Designing a nanobody against a DUF736 domain-containing protein

The surface this nanobody covers on its target, a DUF736 domain-containing protein, is made of β-strands and neighbouring loops. It is rich in acidic side chains, mixed with hydrophobic patches and a few basic residues.

Target sequence: MADLINFIRFNDNGTLAGNIAALDFDFDITGEELNSTNPKAPVYRLYGVSPRGRKIEVGGIWRQTNQSGEEYLQLTAATPSRAFRANLGKFPGQDDDDLMTVIPWS

Starting nanobody: DVQLVESGGGLVQPGGSLRLSCAASGFTFSRYHMGWFRQAPGKEREFIGAIFRGGGNTYYAVSEKGRFTISRDNSKNTLYLQMNSLRPEDTAVYYCAAQRSILGIRTSSSYDYWGQGTLVTVSS

Numbering runs sequentially along each chain and follows no antibody scheme. At the start, the binder's CDR2 loop lies against target F10, E33, V43 and Y44, while CDR3 meets target R63, E71 and L73. Arginines from all three CDRs pair with target D98.

All structures and outcomes here are computed, and none is confirmed by experiment. Each design is made from, and compared with, the best one so far, called the template. Substitutions are always in the binder.

1. Problem: In CDR2, R53 forms a salt bridge with target D98, rests on target F10 and hydrogen-bonds to its backbone. Binder N57 touches and hydrogen-bonds to target E33 and V43. What does R53K/N57A do? Solution: It ranks lower than the starting template. No reliable binding arrangement emerges, so contacts cannot show which substitution is responsible.

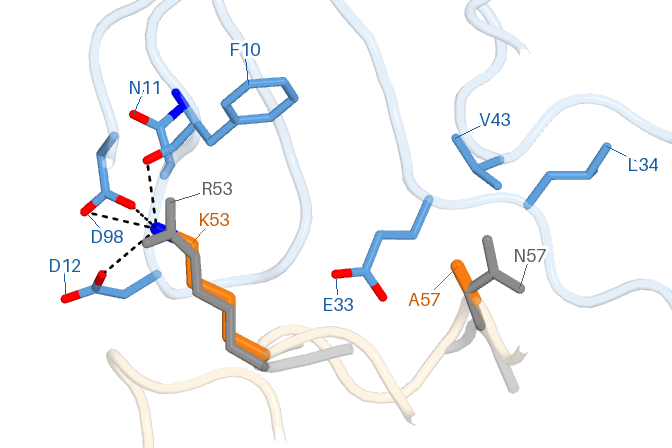
R53K/N57A near target F10, E33, V43 and D98, with old side chains in gray, new ones in orange and target residues in blue. Only one of the repeated predictions is pictured each time, with dashes for its possible hydrogen bonds; the text goes by what most predictions agree on, which may be fewer bonds.

2. Problem: How does R53K fare alone, keeping a positive charge beside target F10 and D98? Solution: It is predicted to diminish binding, and the binder's placement is again uncertain. Charge alone seems insufficient in this template, perhaps because arginine's broad guanidinium group can reach both partners more easily.

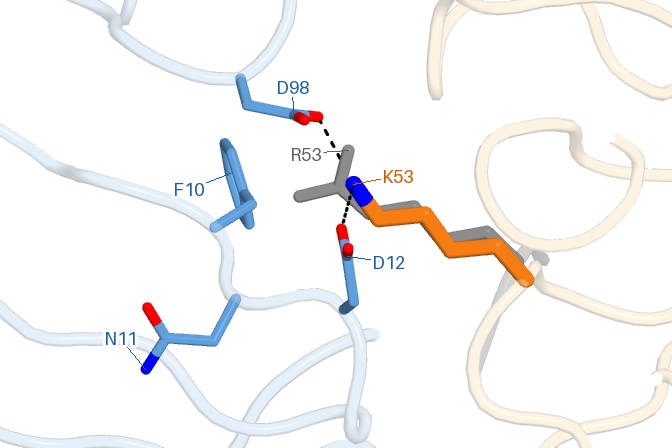
R53K beside target F10, N11, D12 and D98.

3. Problem: Binder N57 lies on target E33 and V43. In CDR3, I105 leans on target R63 and bonds through its backbone to target E71. What follows from N57S/I105L? Solution: The result is a predicted loss. One side chain shortens and the other shifts its branch point, but without a dependable model of the complex the cause stays open.

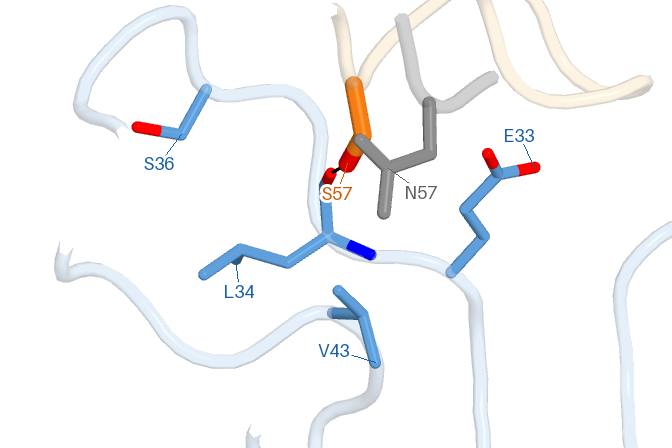
N57S beside target E33, L34, S36 and V43.

4. Problem: L103 in CDR3 sits against target Y72 and L73. What happens when L103G removes its side chain? Solution: The substitution is expected to hurt. The new contacts cannot be assigned with confidence, though glycine plausibly gives up hydrophobic contact and loosens the loop.

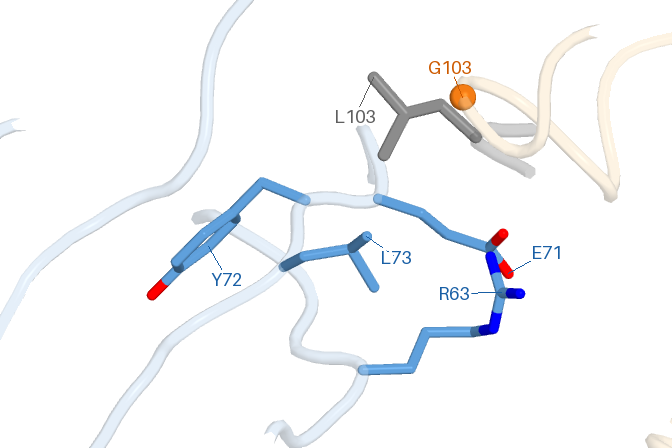
L103G with target R63, E71, Y72 and L73.

5. Problem: F52 in CDR2 nestles among target E33, V43, Y44 and R63. R106 in CDR3 hydrogen-bonds to target T65 and forms a salt bridge with target E71. How does F52Y/R106S compare? Solution: It ranks higher and becomes the template. Y52 adds a hydrogen bond to target R63, while S106 makes no lasting contact. Binder R53 gains links to target N11 and D12, and binder G55 to target E33, although binder I102 loses its backbone bond to target R63. The tyrosine hydroxyl may suit this partly polar site, but neither substitution is tested alone.

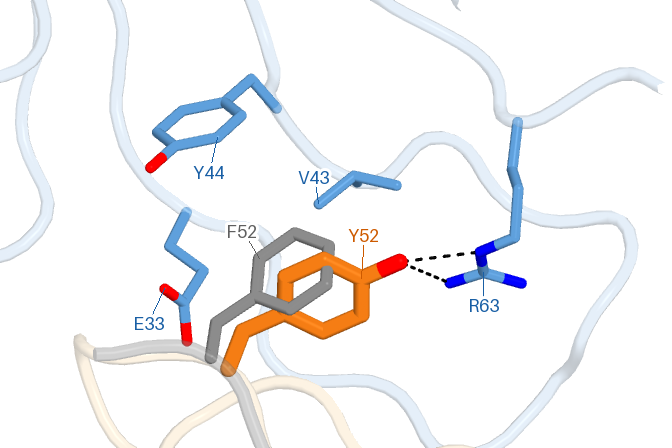
F52Y among target E33, V43, Y44 and R63.

6. Problem: Binder Y52 now bonds to target R63, N57 lies on target E33 and V43, and the I105 backbone holds target E71. What is the effect of Y52F/N57S/I105L? Solution: This design ranks lower and yields no trustworthy geometry. Losing the hydroxyl may matter, but the other two substitutions already give a predicted loss in design 3.

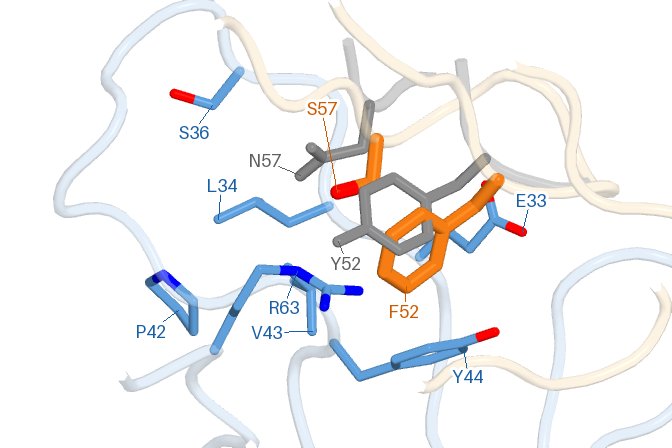
Y52F/N57S near target E33, V43, Y44 and R63.

7. Problem: G56 in CDR2 uses its backbone to hydrogen-bond with target E33 and S36. What comes of adding a side chain with G56K? Solution: A large predicted gain makes this the template. K56 keeps both bonds and also lies against target E33 and N35. The extra contact probably contributes, and a positive charge may suit the acidic surroundings, although no salt bridge appears.

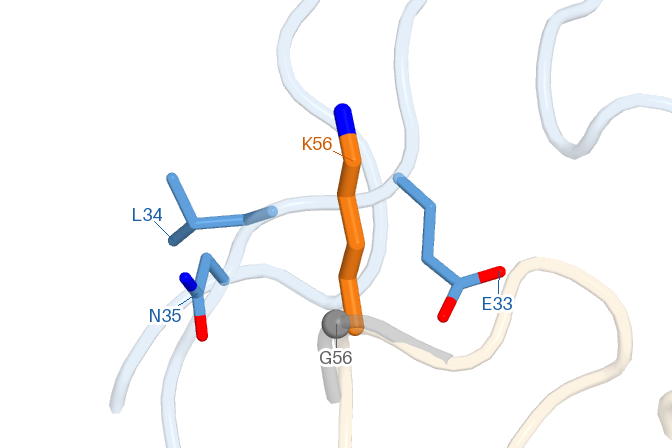
G56K beside target E33, L34 and N35.

8. Problem: Binder N57 touches target E33 and V43 and bonds to the backbone of target L34 and P42. In CDR3, the G104 and I105 backbones hold target E71, and I105 also meets target R63. Where does N57A/G104Q/I105L rank? Solution: It ranks higher and is carried forward. A57 still fits against target E33 and V43, Q104 bonds to the backbone of target E71, and L105 keeps the isoleucine's contacts. Binder Y52, Y59 and I102 gain contacts with target Y44, E71 and R63 respectively, while bonds to target N11 and S36 disappear. N57A and I105L each appear in earlier predicted losses, so their effect may depend on the accompanying residues.

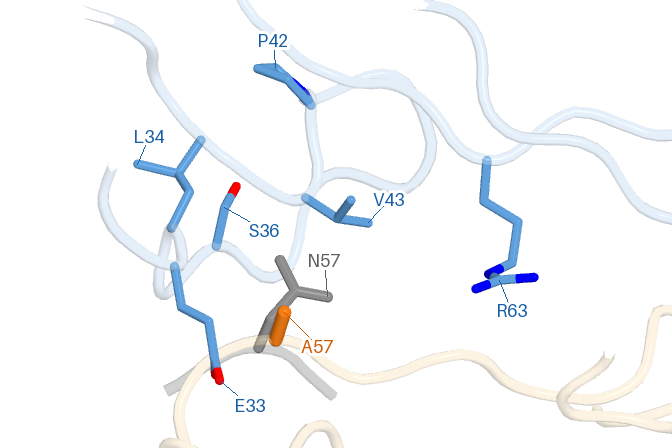
N57A near target E33, L34, P42 and V43.

9. Problem: Binder K56 rests on target E33 and N35, S101 in CDR3 grazes target D97, and Q104 bonds to target E71. What does K56G/S101N/Q104L do? Solution: It is expected to hurt. G56 is left with backbone bonds, N101 remains marginal, and L104 only brushes target R63 and E71. Losing the lysine's contact and the glutamine's hydrogen bond may outweigh new contacts of binder L103 with target L73 and L88.

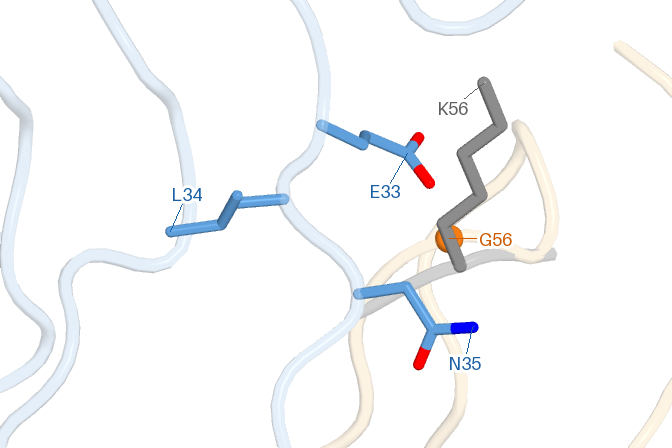
K56G with target E33, L34 and N35.

10. Problem: R31 in CDR1 forms a salt bridge with target D12, Y52 bonds to target R63, and L103 lies on target K90 and M100. How does R31K/Y52F/L103R fare? Solution: The predicted loss is large. K31 touches target D12 without the salt bridge, F52 lacks the hydrogen bond, and R103 keeps target M100 but leaves target K90. Arginine may be unwelcome near the target's basic R63 and K90, though any of the three substitutions could contribute.

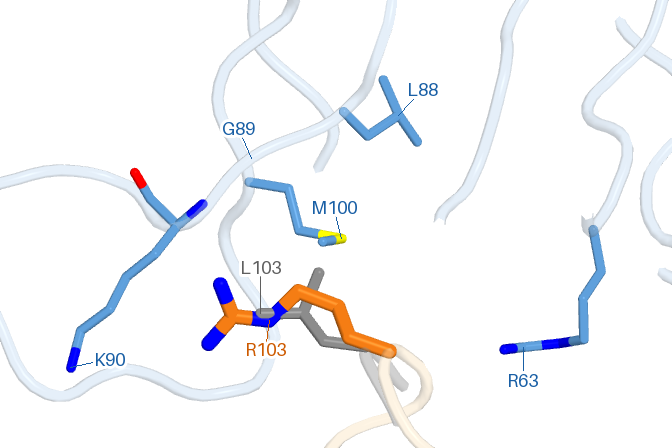
L103R near target R63, L88, K90 and M100.

11. Problem: Binder R53 and R100, the latter in CDR3, both pair with target D98, while A57 sits on target E33 and V43. What follows from R53H/A57V/R100M? Solution: The design ranks far lower. H53 makes new contacts, including with target F10, N11 and Y44, V57 keeps the alanine's partners, and M100 touches target D98. Both original salt bridges are gone, however. Although binder R31 now pairs with target D98, reduced positive charge beside this acidic loop is a likely cause.

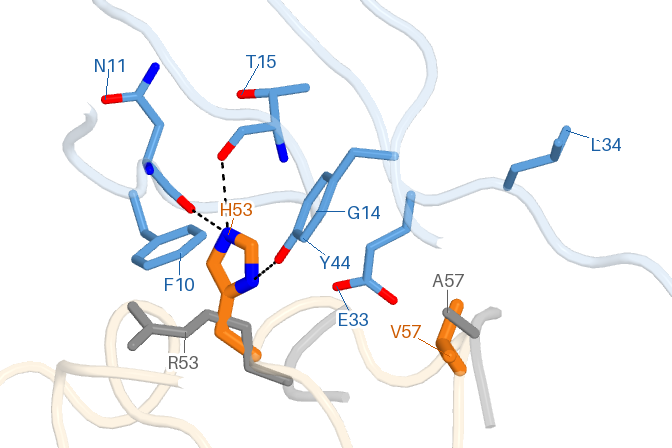
R53H/A57V near target F10, N11, E33 and Y44.

12. Problem: Binder H33 in CDR1 has no stable contact, R53 meets target D12 and D98, and K56 lies on target E33 and N35. What is the effect of H33Y/R53K/K56G? Solution: It is predicted to boost binding and becomes the template. K53 forms salt bridges with target D12 and D98, rests on target F10 and bonds to its backbone. Binder Y33 skims target F10, Y44 and D98, and the G56 backbone bonds to target E33 and N35. Since R53K alone ranks lower in design 2, lysine seems to need suitable surroundings, possibly supplied by Y33 or by earlier substitutions.

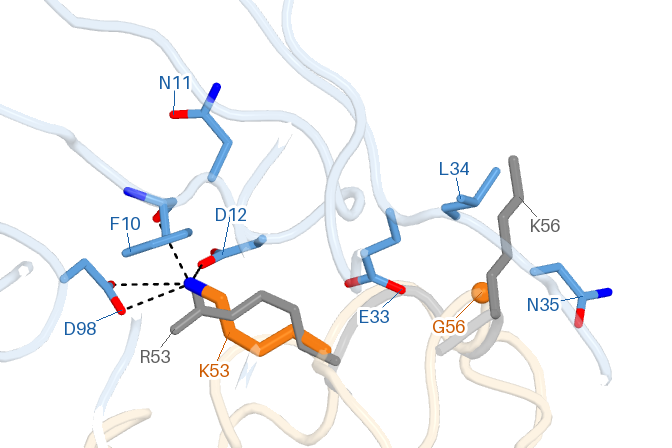
R53K/K56G near target F10, D12, E33, N35 and D98.

13. Problem: The backbone of G54 in CDR2 bonds to target E33. In CDR3, I102 covers target F10 and L73, and S106 now hydrogen-bonds to target E71. How does G54H/I102L/S106R compare? Solution: It is expected to hurt considerably. H54 touches target N13, G14 and E33 but loses the backbone bond. L102 keeps the same partners, and R106 retains only its backbone bond to target E71 while lying against it. Binder K53 leaves target F10, and Y52 loses its bond to target R63, suggesting that histidine's bulk displaces CDR2.

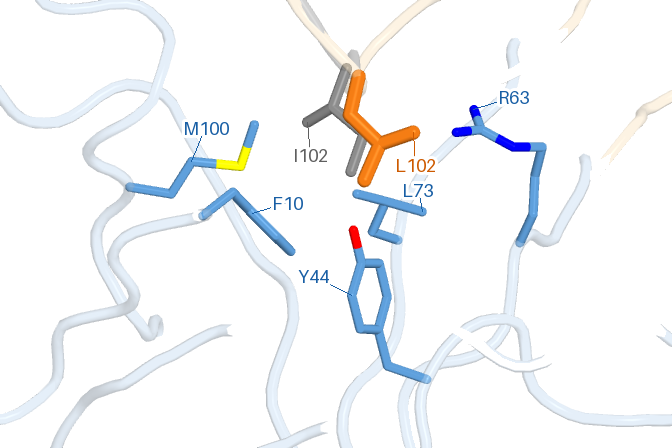
I102L among target F10, Y44, R63, L73 and M100.

14. Problem: Neither Q99 nor S109 in CDR3 is in regular contact with the target. What does Q99T/S109G do? Solution: The ranking is essentially unchanged, and the template stays. The new residues also make no stable contact, which probably explains the tolerance.

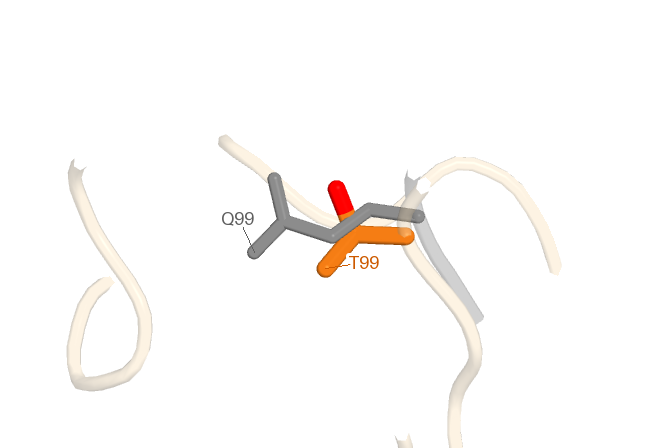
Q99T, with no target residue near enough to be drawn.

15. Problem: Binder K53 engages target F10, D12 and D98, G56 bonds to target E33 and N35, and L105 leans on target R63. What comes of K53R/G56S/L105E? Solution: It is predicted to diminish binding sharply. R53 keeps the salt bridges but loses target F10, and S56 touches target N35 without the backbone bond. E105 pairs with target R63 yet sits near the like charge of target E71, and binder I102 and L103 lose their backbone bonds to target R63. Repulsion may unsettle CDR3, though the CDR2 substitutions could share the blame.

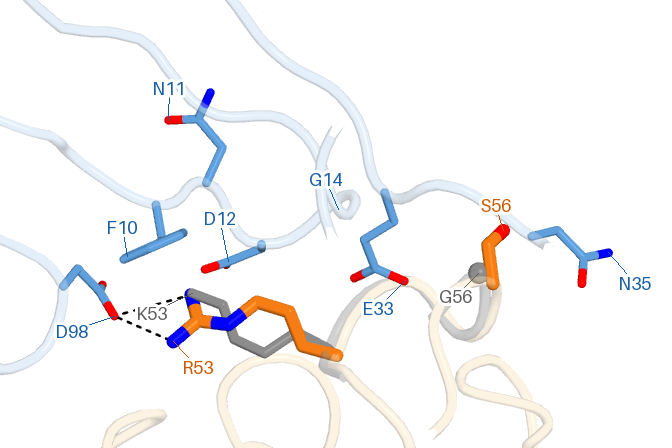
K53R/G56S near target F10, D12, E33, N35 and D98.

16. Problem: Y59 in CDR2 lies across target R63 and E71. How does Y59H fare? Solution: It ranks about level with the template and is not kept. H59 retains only target R63, so this position's contact with target E71 appears dispensable.

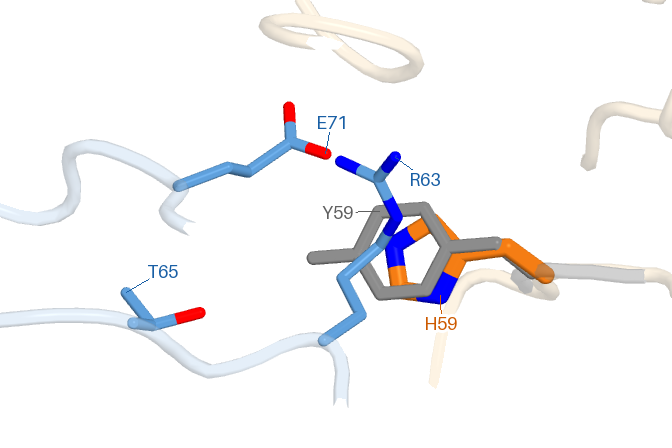
Y59H beside target R63, T65 and E71.

17. Problem: Binder A57 fits against target E33 and V43, while S108 in CDR3 has no lasting contact. What follows from A57S/S108E? Solution: Predicted binding hardly moves, and the template stands. S57 adds bonds to the backbone of target L34 and V43, binder G56 loses its bond to target N35, and E108 finds no partner. The bonds gained and lost may roughly cancel.

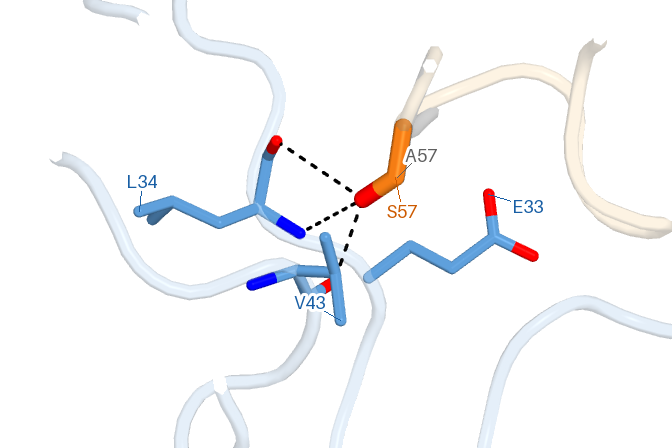
A57S with target E33, L34 and V43.

The best overall is design 12, which ranks far higher than the start and has a confidently predicted interface. It carries H33Y/F52Y/R53K/N57A/G104Q/I105L/R106S, with position 56 back at glycine.

Final nanobody: DVQLVESGGGLVQPGGSLRLSCAASGFTFSRYYMGWFRQAPGKEREFIGAIYKGGGATYYAVSEKGRFTISRDNSKNTLYLQMNSLRPEDTAVYYCAAQRSILQLSTSSSYDYWGQGTLVTVSS

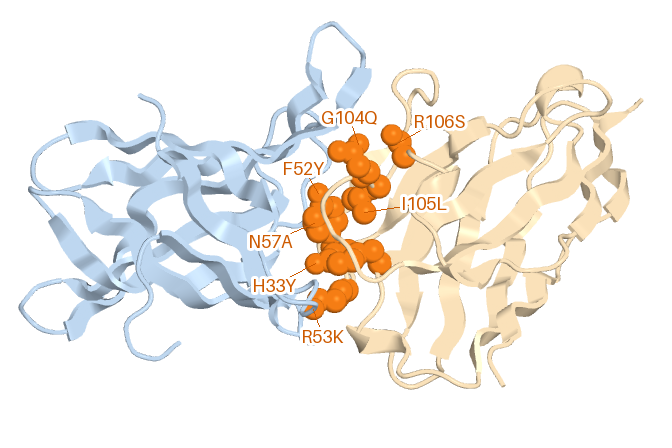
The final complex, with the target in pale blue, the binder in pale orange and side chains that differ from the start as orange spheres.

Against this target, the predictions favor a CDR2 whose backbone, from positions 53 to 57, hydrogen-bonds to target E33. They favor tyrosine at 52 to reach target R63, glycine at 54, and a small residue such as alanine or serine at 57 in the final setting. Glycine serves at 56, although lysine gives a large predicted gain in an earlier template. Positive side chains at 53 and 100 suit the acidic loops around target D12 and D98, with the choice of lysine or arginine at 53 apparently depending on its neighbours.

In CDR3, the predictions favor hydrophobic residues at 102, 103 and 105, lying against target F10, L73, M100 and R63, and neutral polar residues at 104 and 106 that bond to target E71. Binder positions 59, 99, 108 and 109 tolerate the substitutions tried. The predictions argue against glycine at 103. Less directly, because the evidence comes from combined substitutions, they also argue against arginine at 103, bulk at 54, an acid at 105, and removing the positive charges at 53 and 100.